The target was a bacterial protein containing a DUF2489 domain. Its binding site was a mostly helical surface, where exposed hydrophobic side chains sat among serines and acidic residues, with some loop residues also taking part.

Target sequence: MKMRHKEYIEKQRKRAANVAIGMLDGSIHYLEGAIELSSLRFEVGLPEDDKDFLAFTGVASEVDHLPIGAPRQYWSQEALYRHEPEIQQSIRWAKKISLSECKSIVARFNA

The binder was a nanobody (VHH), which started as: EVQLVESGGGLVQPGGSLRLSCAASGFTVGNYLMSWVRQAPGKGLEWIGRIGIFGYTRYNPSLQSLVTISRDNSKNTLYLQMNSLRAEDTATYYCARNDLVGGRWRYYWGQGTTVTVSS

A model of the two together, with the target as the first chain:
């Protein structure tokens, strides 16, 4: 038996805290981090309406049209260039609406 | 159990309007990214648009002047308003819940409701 359910949840909670720390200190691209936190929503043992993870699901859902993270490799350099202003504006928007939830995730799971 | 049931399809004349409904159960629509897609006979899936957690919509550019997505959280229902319908809008219309899990998109689909635009 490789991992018990409780241990898996604890691992995913620690992963969420590490991602949030990186988003706060700039070592992780904020929108990439938001997408990662959204992906962890179902793995951290919390209800569907947990406001911290819901905020990042909201951010991820609003930027699903932008070349962020691995999908960038499929875009031409010209297209990436054209979308960079929108990406930068989206980072500013995302921080404005989710920075407190980012800090909350660190406080809840960085122990 | 996650379930999506589309309704409101039928026969409509060219130039007409129609509102489709998607009744959800097993989850709250306002907590998820929700989308509409369609499939014309013999064609592939065509994305229509989506509504995010915060209520902002985004549409397929070729359709954006003709469609509006909305939701009513008190009825747990997603809507697609379609206007100025043409024969090429004849299709089966599906709603979907779009989950991002482990870096991958996963979809829960409804059964579809058929719209026929014909004189």
């Amino acid at each position: 038996m490789k991992m018990r359910h409780k241990e898996y949840i604890e691992k995913q909670r620690k992963r969420a805290a590490n991602v949030a720390i990186g988003m706060l200190d700039g070592s992780i691209h904020y929108l990439e981090g938001a997408i990662e936190l959204s992906s962890l929503r179902f793995e951290v043992g919390l209800p569907e309406d947990d406001k911290d993870f819901l905020a990042f699901t909201g951010v991820a859902s609003e930027v699903d049209h932008l070349p962020i993270g691995a999908p960038r490799q499929y875009w031409s350099q010209e297209a990436l260039y054209r979308h960079e202003p929108e990406i930068q504006q989206s980072i500013r928007w995302a921080k404005k609406i989710s920075l407190s939830e980012c800090k909350s995730i660190v406080a809840r799971f960085n122990a | 159990e996650v379930q999506l049931v589309e309704s409101g399809g039928g026969l409509v004349q060219p130039g007409g309007s129609l509102r489709l409904s998607c009744a959800a159960s097993g989850f709250t629509v306002g907590n998820y990214l929700m989308s509409w897609v369609r499939q014309a006979p013999g064609k592939g899936l065509e994305w229509i648009g989506r509504i995010g957690i915060f209520g902002y919509t985004r549409y397929n550019p070729s359709l954006q002047s003709l469609v509006t997505i909305s939701r009513d959280n008190s009825k747990n229902t997603l809507y697609l308003q379609m206007n100025s319908l043409r024969a090429e809008d004849t299709a089966t219309y599906y709603c979907a819940r779009n989950d991002l899990v482990g870096g991958r998109w996963r979809y829960y689909w409804g059964q579809g409701t058929t719209v026929t635009v014909s004189s």

Residues are numbered sequentially along each chain, not by an antibody scheme. All structures and outcomes here were computed, and no affinity was measured. Each step mutated the best design so far, called the reference, and was compared with it.

## Step 1: Y56I

The predicted outcome for Y56I in CDR2, compared with the starting reference, was a wash. Isoleucine lay against the target's Glu62 just as tyrosine had, suggesting that this contact needed neither a ring nor a hydroxyl. Tyr56 stayed.

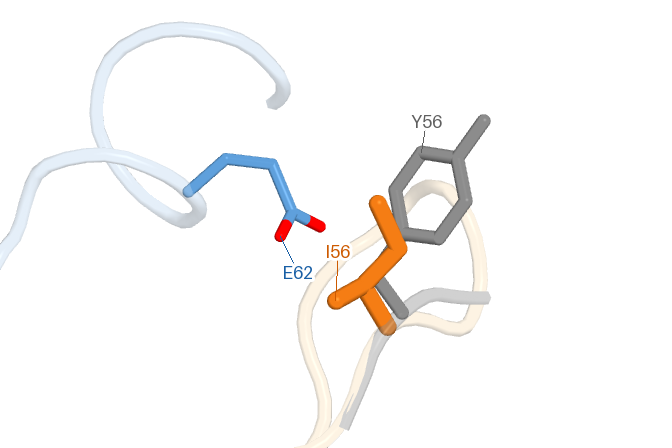
Y56I beside target Glu62, with the old side chain in gray, the new one in orange and target residues in blue. The close-ups each come from a single predicted structure, whose polar contacts are dashed; the text goes by what most predictions agree on, which may be fewer bonds.

## Step 2: G102Y

Once G102Y was made in CDR3, the modelled interaction was undermined. Glycine had only grazed target Ser39, while tyrosine rested against target Glu43 and hydrogen-bonded to it. These added contacts did not explain the loss, and the mutation was dropped.

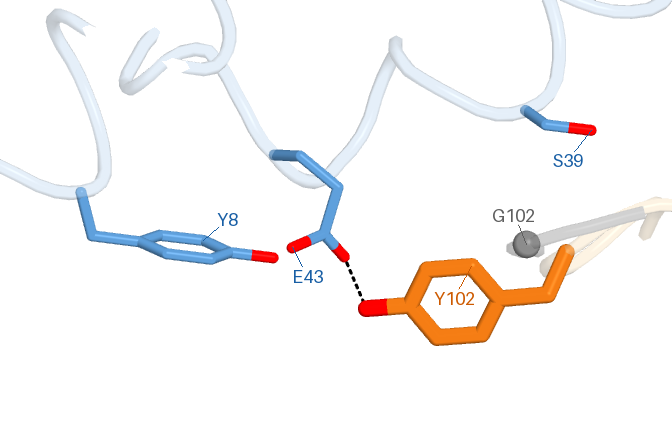
G102Y with target residues Tyr8, Ser39 and Glu43.

## Step 3: R50N

The R50N variant underperformed the reference in predicted binding. In CDR2, Arg50 had formed salt bridges with the target's Glu62 and Asp64 and a hydrogen bond to its Ser61 backbone. Asparagine made no lasting contact, probably because it lacked the reach and charge to engage this acidic patch. Arg50 was kept.

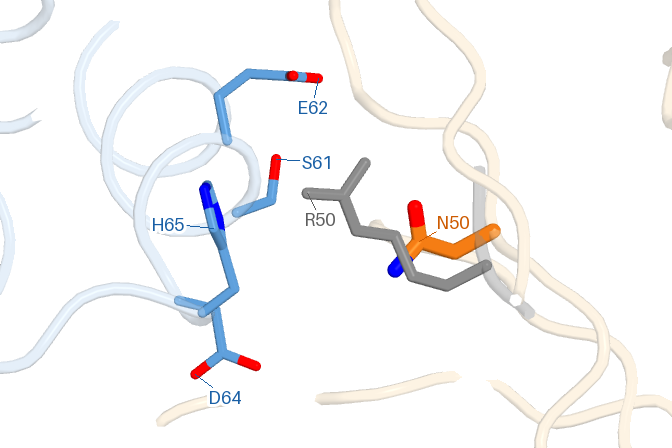
R50N with the target's Ser61, Glu62, Asp64 and His65.

## Step 4: V101Q+G102T

V101Q+G102T in CDR3 brought predicted binding down. Gln101 still touched target Phe42, as valine had, but Thr102 found no steady partner. Elsewhere, binder Thr28, Tyr32 and Arg50 lost their respective contacts with target Glu48, Arg41 and Asp64. A polar amide may have suited the phenyl ring less well than valine, though either mutation could have been responsible. Neither was kept.

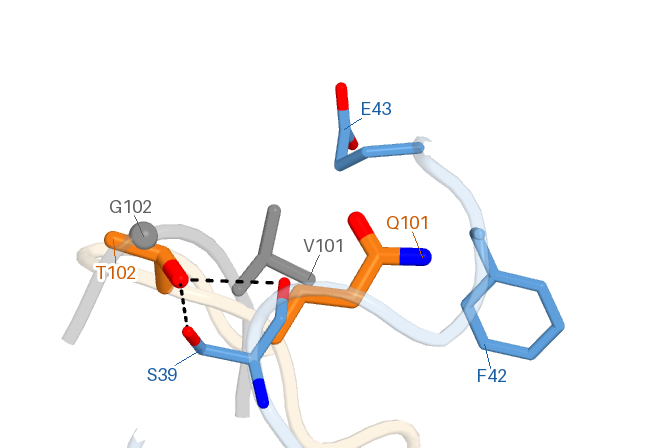
V101Q+G102T near target Ser39, Phe42 and Glu43.

## Step 5: F54L

Given F54L in CDR2, the model expected diminished binding. Phe54 had covered a hydrophobic patch formed by the target's Ala55, Gly58, Val59, Trp93 and Ile97. Leucine retained only Trp93 from that patch and picked up contact with target Glu62, including a backbone hydrogen bond. The broad ring apparently filled this surface better, and it stayed.

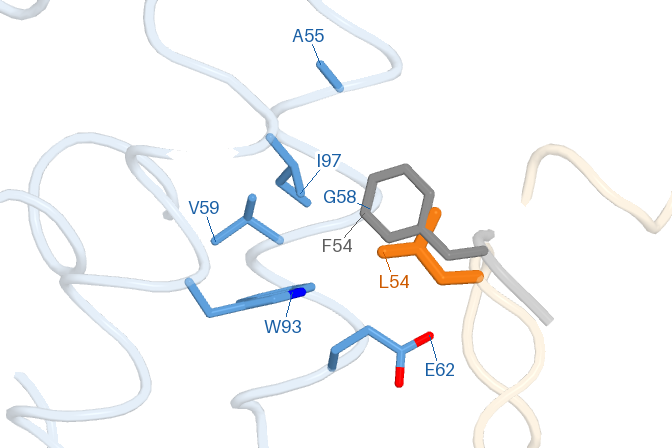
F54L with target Ala55, Gly58, Val59, Glu62, Trp93 and Ile97.

## Step 6: Y56L+W105V

Against the reference, the computed result for Y56L+W105V was a draw. Leu56 took over the contact with target Glu62. In CDR3, Trp105 had merely brushed target Asp64, so there was probably little to lose when valine made no steady contact. The reference was unchanged.

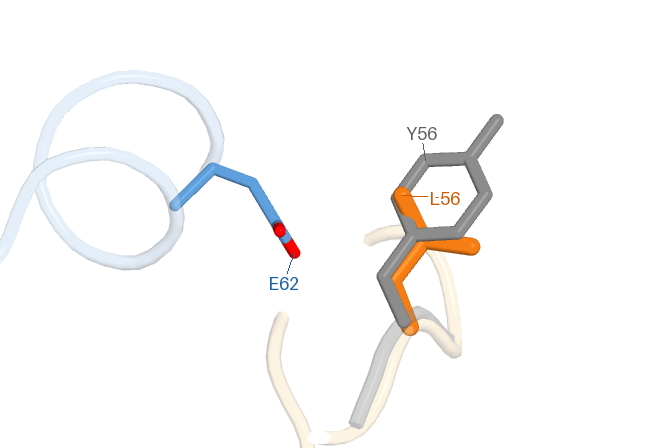
Y56L next to the target's Glu62.

## Step 7: R58K+L100G

With R58K+L100G in place, the predicted interaction was preserved. Arg58 in CDR2 had leaned on target His65, whereas lysine only skimmed that area. Gly100 in CDR3 gave up leucine's contact with target Ile35. The same Thr28, Tyr32 and Arg50 contacts disappeared from the binder as in step 4, so their loss alone was an unlikely explanation for that earlier result. Neither mutation was adopted.

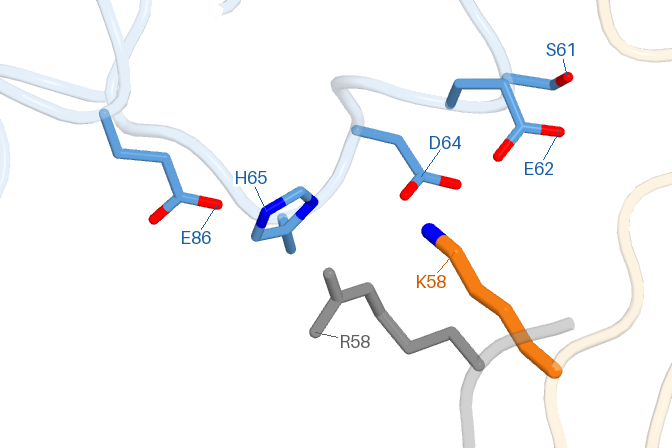
R58K with target Ser61, Glu62, Asp64, His65 and Glu86.

## Step 8: N31F+G102R

The N31F+G102R variant outperformed the reference in predicted binding. In CDR1, Phe31 kept asparagine's backbone hydrogen bond to target Arg41 and its contact with target Leu54. It traded a hydrogen bond to target Glu48 for packing against that residue and the neighbouring Asp49. In CDR3, where glycine had hardly reached the target, Arg102 hydrogen-bonded to target Tyr8 and made a backbone hydrogen bond to target Ser39.

Wider packing, the new polar contacts or both could have produced the gain. The two mutations were carried forward as the new reference.

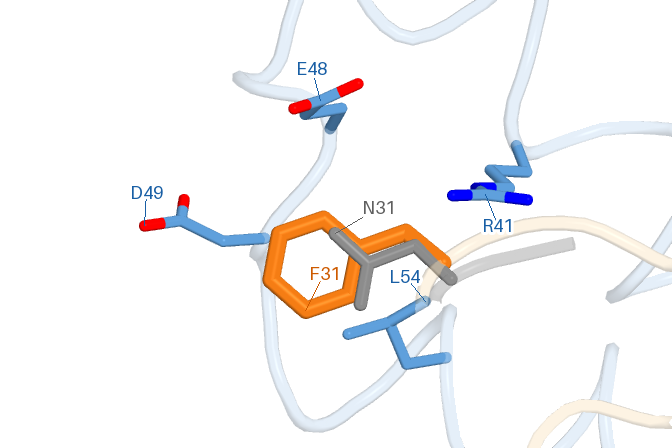
N31F with the target's Arg41, Glu48, Asp49 and Leu54.

## Step 9: Y56I

Y56I on the updated binder left predicted binding flat. As in step 1, isoleucine replaced tyrosine against target Glu62, supporting the idea that this position was tolerant. It was not carried forward.

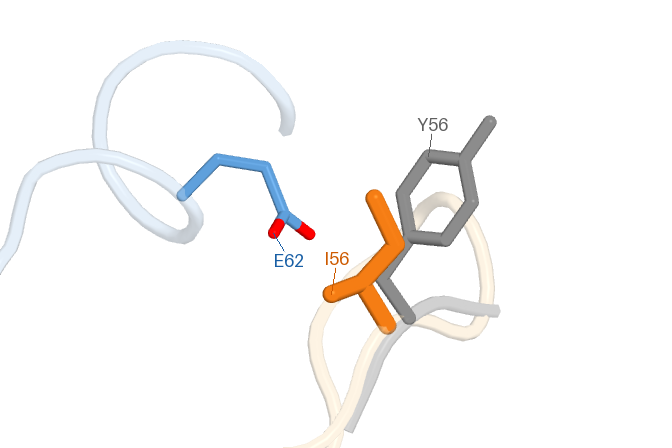
Y56I alongside target Glu62.

## Step 10: F31H+Y32D

For F31H+Y32D in CDR1, the model expected greatly diminished binding. His31 held on to target Arg41 and Leu54 but no longer covered target Glu48 and Asp49. Tyr32 had nestled against the target's Arg41, Phe42 and Glu48, hydrogen-bonding to the last, whereas Asp32 offered only a salt bridge to Arg41. Binder Thr28 also lost its hydrogen bonds to Glu48. The new charge pair seemed a poor exchange for so much packing, and both mutations were discarded.

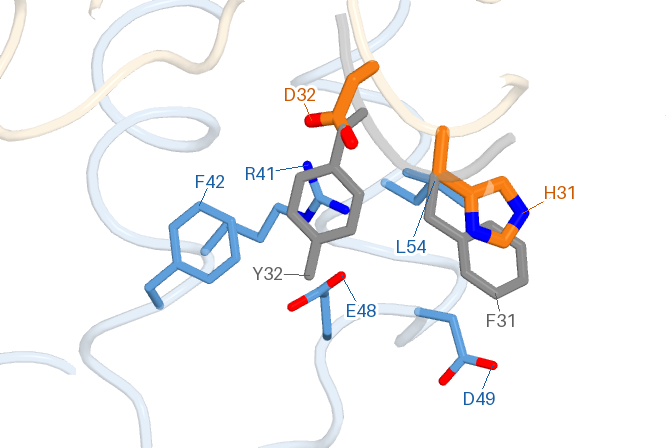
F31H+Y32D with target Arg41, Phe42, Glu48, Asp49 and Leu54.

## Step 11: Y32W

The predicted outcome for Y32W, relative to the reference, was a loss. Tryptophan kept the contact with target Phe42 and the hydrogen bond to target Glu48, but not tyrosine's packing against Arg41 and Glu48. The binder's CDR3 contacts shifted too: some formed, while Asp99 and Val101 left Phe42 and Arg102 lost its bond to target Tyr8. The larger ring may have disturbed the fit where the two loops met, and Tyr32 stayed.

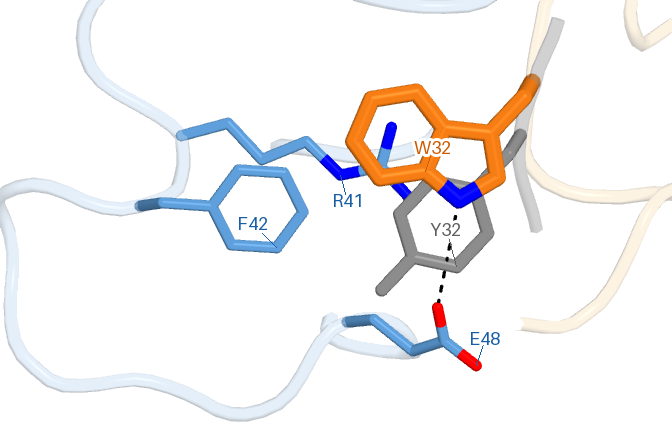
Y32W among the target's Arg41, Phe42 and Glu48.

## Step 12: Y32G+L100T

Once Y32G+L100T was made, the modelled interaction was severely weakened. Gly32 retained none of tyrosine's contacts, while Thr100 lightly touched target Ser38 and Ser39, much as leucine had in this reference. Removing Tyr32 was the likelier cause, since step 7 had tolerated the loss of Leu100, but this pair did not isolate it. Neither was kept.

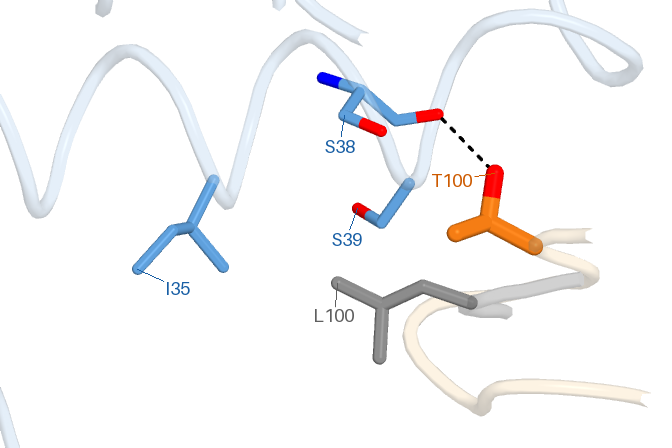
L100T near target Ile35, Ser38 and Ser39.

## Step 13: F31S

The F31S variant fell short of the reference in computed binding. Serine preserved the backbone hydrogen bond to target Arg41 and still touched target Glu48, but lost the target's Asp49 and Leu54. It was probably too small to span that surface, and Phe31 remained.

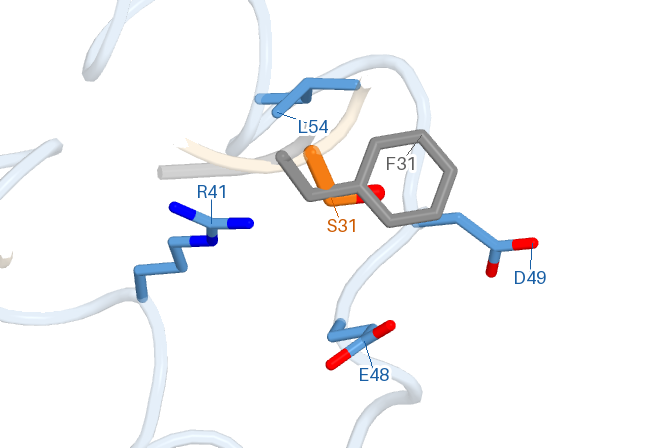
F31S with target Arg41, Glu48, Asp49 and Leu54.

## Step 14: F31D

F31D sent predicted binding sharply down. Aspartate kept the contacts with target Arg41 and Leu54, but not those with target Glu48 and Asp49, and binder Thr28 lost its hydrogen bonds to Glu48. A plausible reason was repulsion between the new carboxylate and this acidic target loop. The mutation was rejected.

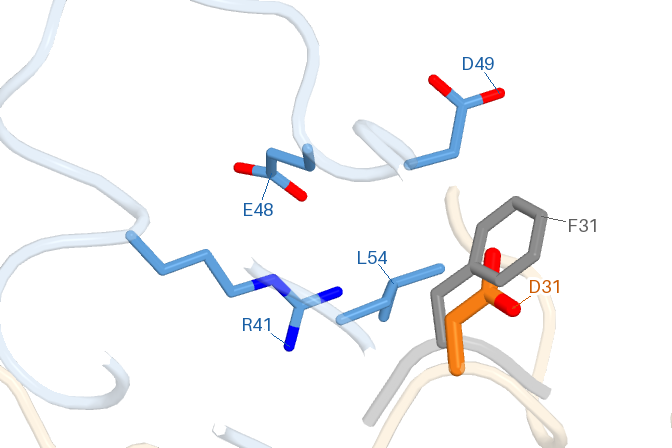
F31D beside the target's Arg41, Glu48, Asp49 and Leu54.

## Step 15: F31K+G52P

Given F31K+G52P, the model expected far weaker binding. In the reference, Phe31 had lain against the acidic loop, and Gly52 in CDR2 had sat just within reach of target Ser61 and Glu62. The variant could not be placed reliably on the target, so there were no new contacts to interpret. Proline may have distorted CDR2, but lysine's share was unknown. Both were dropped.

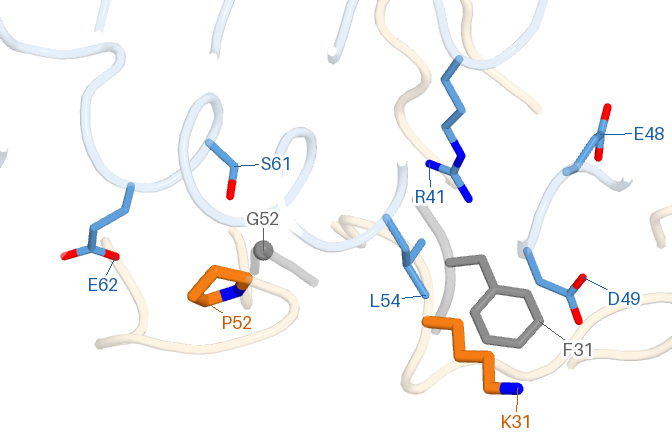
F31K+G52P with target Arg41, Glu48, Asp49, Leu54, Ser61 and Glu62.

## Step 16: L33Q

The predicted outcome for L33Q in CDR1, against the reference, was a gain. Leucine had simply rested on target Ser61. Glutamine kept that contact and added hydrogen bonds to the target's Ser61 and Asp64. Its amide probably suited the hydroxyl and carboxylate there better than a hydrocarbon of similar size did. This variant became the reference.

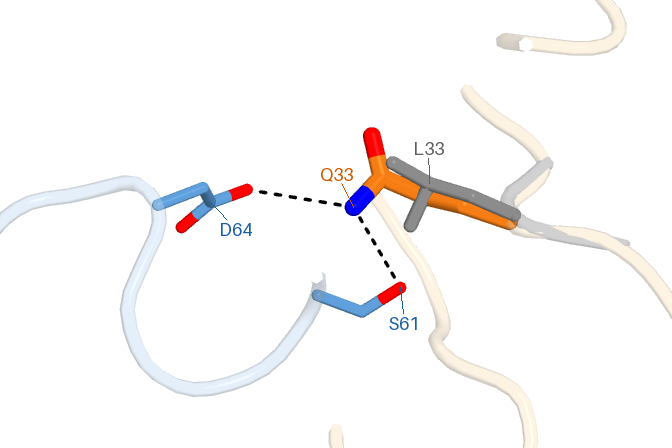
L33Q next to target Ser61 and Asp64.

## Step 17: F31N+Y56F

After F31N+Y56F, the modelled interaction held at about the reference's level. Asn31 recovered its hydrogen bond to target Glu48 in place of the ring's packing on the acidic loop. Phe56 stayed against target Glu62 and added a backbone hydrogen bond to it. Undoing N31F cost nothing obvious in this combination, which was a reason not to credit step 8 to Phe31 alone. The reference stood.

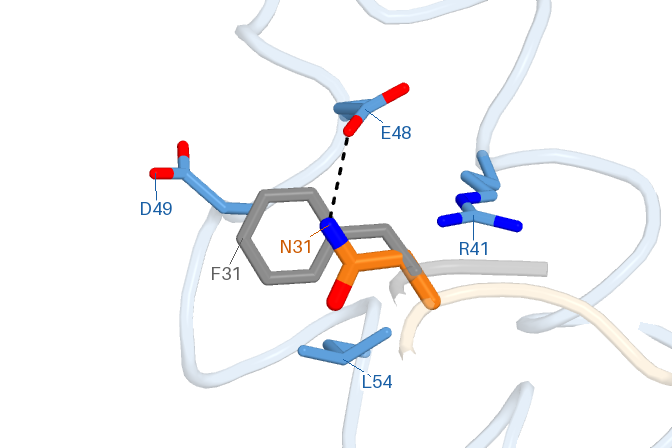
F31N with target Arg41, Glu48, Asp49 and Leu54.

## Step 18: Q33H

The Q33H variant trailed the reference in predicted binding. Histidine still touched and hydrogen-bonded to target Ser61, but lost the bond to target Asp64. Leucine had lacked that bond too, suggesting that reaching Asp64 was glutamine's advantage. Gln33 was retained.

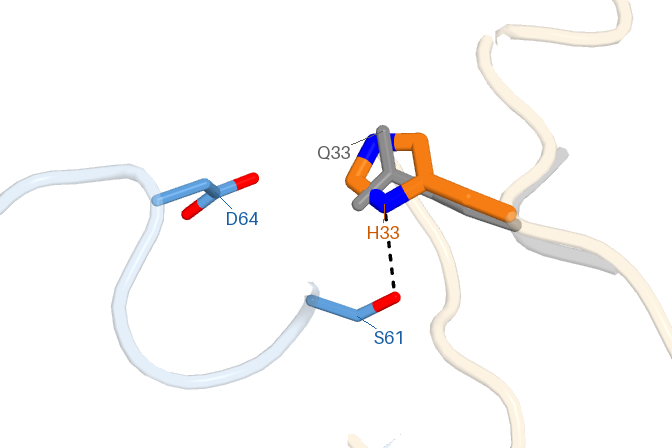
Q33H beside the target's Ser61 and Asp64.

## Step 19: R102Y

R102Y left predicted binding level with the reference. By now, Arg102 had a salt bridge with target Glu43 as well as its hydrogen bond to target Tyr8. Tyrosine hydrogen-bonded to both and made a backbone hydrogen bond to target Ser39, so a positive charge seemed unnecessary. In step 2, on a different background, tyrosine had engaged only Glu43, which may be part of why it fared differently. Arg102 stayed.

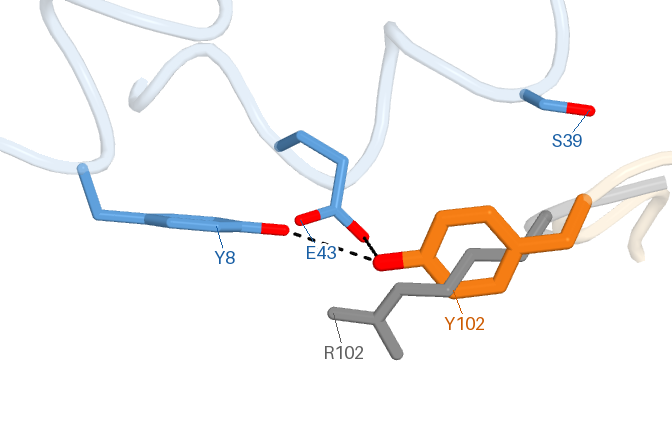
R102Y with target Tyr8, Ser39 and Glu43.

## The resulting design

The best design overall came from step 16 and carried N31F+L33Q+G102R. Its predicted binding was far better than the starting nanobody's, and its interface was modelled with confidence.

Final sequence: EVQLVESGGGLVQPGGSLRLSCAASGFTVGFYQMSWVRQAPGKGLEWIGRIGIFGYTRYNPSLQSLVTISRDNSKNTLYLQMNSLRAEDTATYYCARNDLVRGRWRYYWGQGTTVTVSS

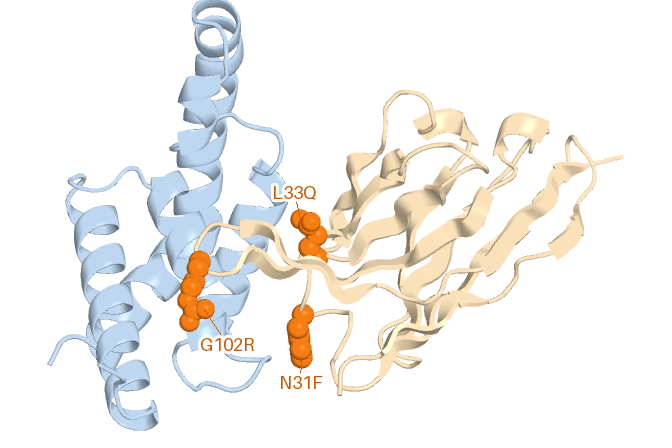
The whole final complex, with the target in pale blue, the binder in pale orange and the side chains changed from the start as orange spheres.

The predictions favored a binder with aromatic rings on the target's hydrophobic patches and long polar side chains at its serine and acidic cluster. On the binder, that meant Tyr32 against target Arg41, Phe42 and Glu48, and Phe54 on the patch around target Trp93 and Ile97. It also meant Arg50 paired with target Glu62 and Asp64, and Gln33 bridging target Ser61 and Asp64.

Binder Phe31 and Arg102 were favored as a pair. Later, Asn31 did about as well alongside Phe56, as did a Tyr102 that reached target Tyr8. Binder position 56 accepted several hydrophobic side chains, and positions 58, 100 and 105 each tolerated a change within a paired mutation.

The predictions argued against serine and especially aspartate at binder position 31, leucine or histidine at 33, a short neutral residue at 50, and a smaller aliphatic one at 54. They also disfavored every variant that replaced the binder's Tyr32, even with another aromatic ring.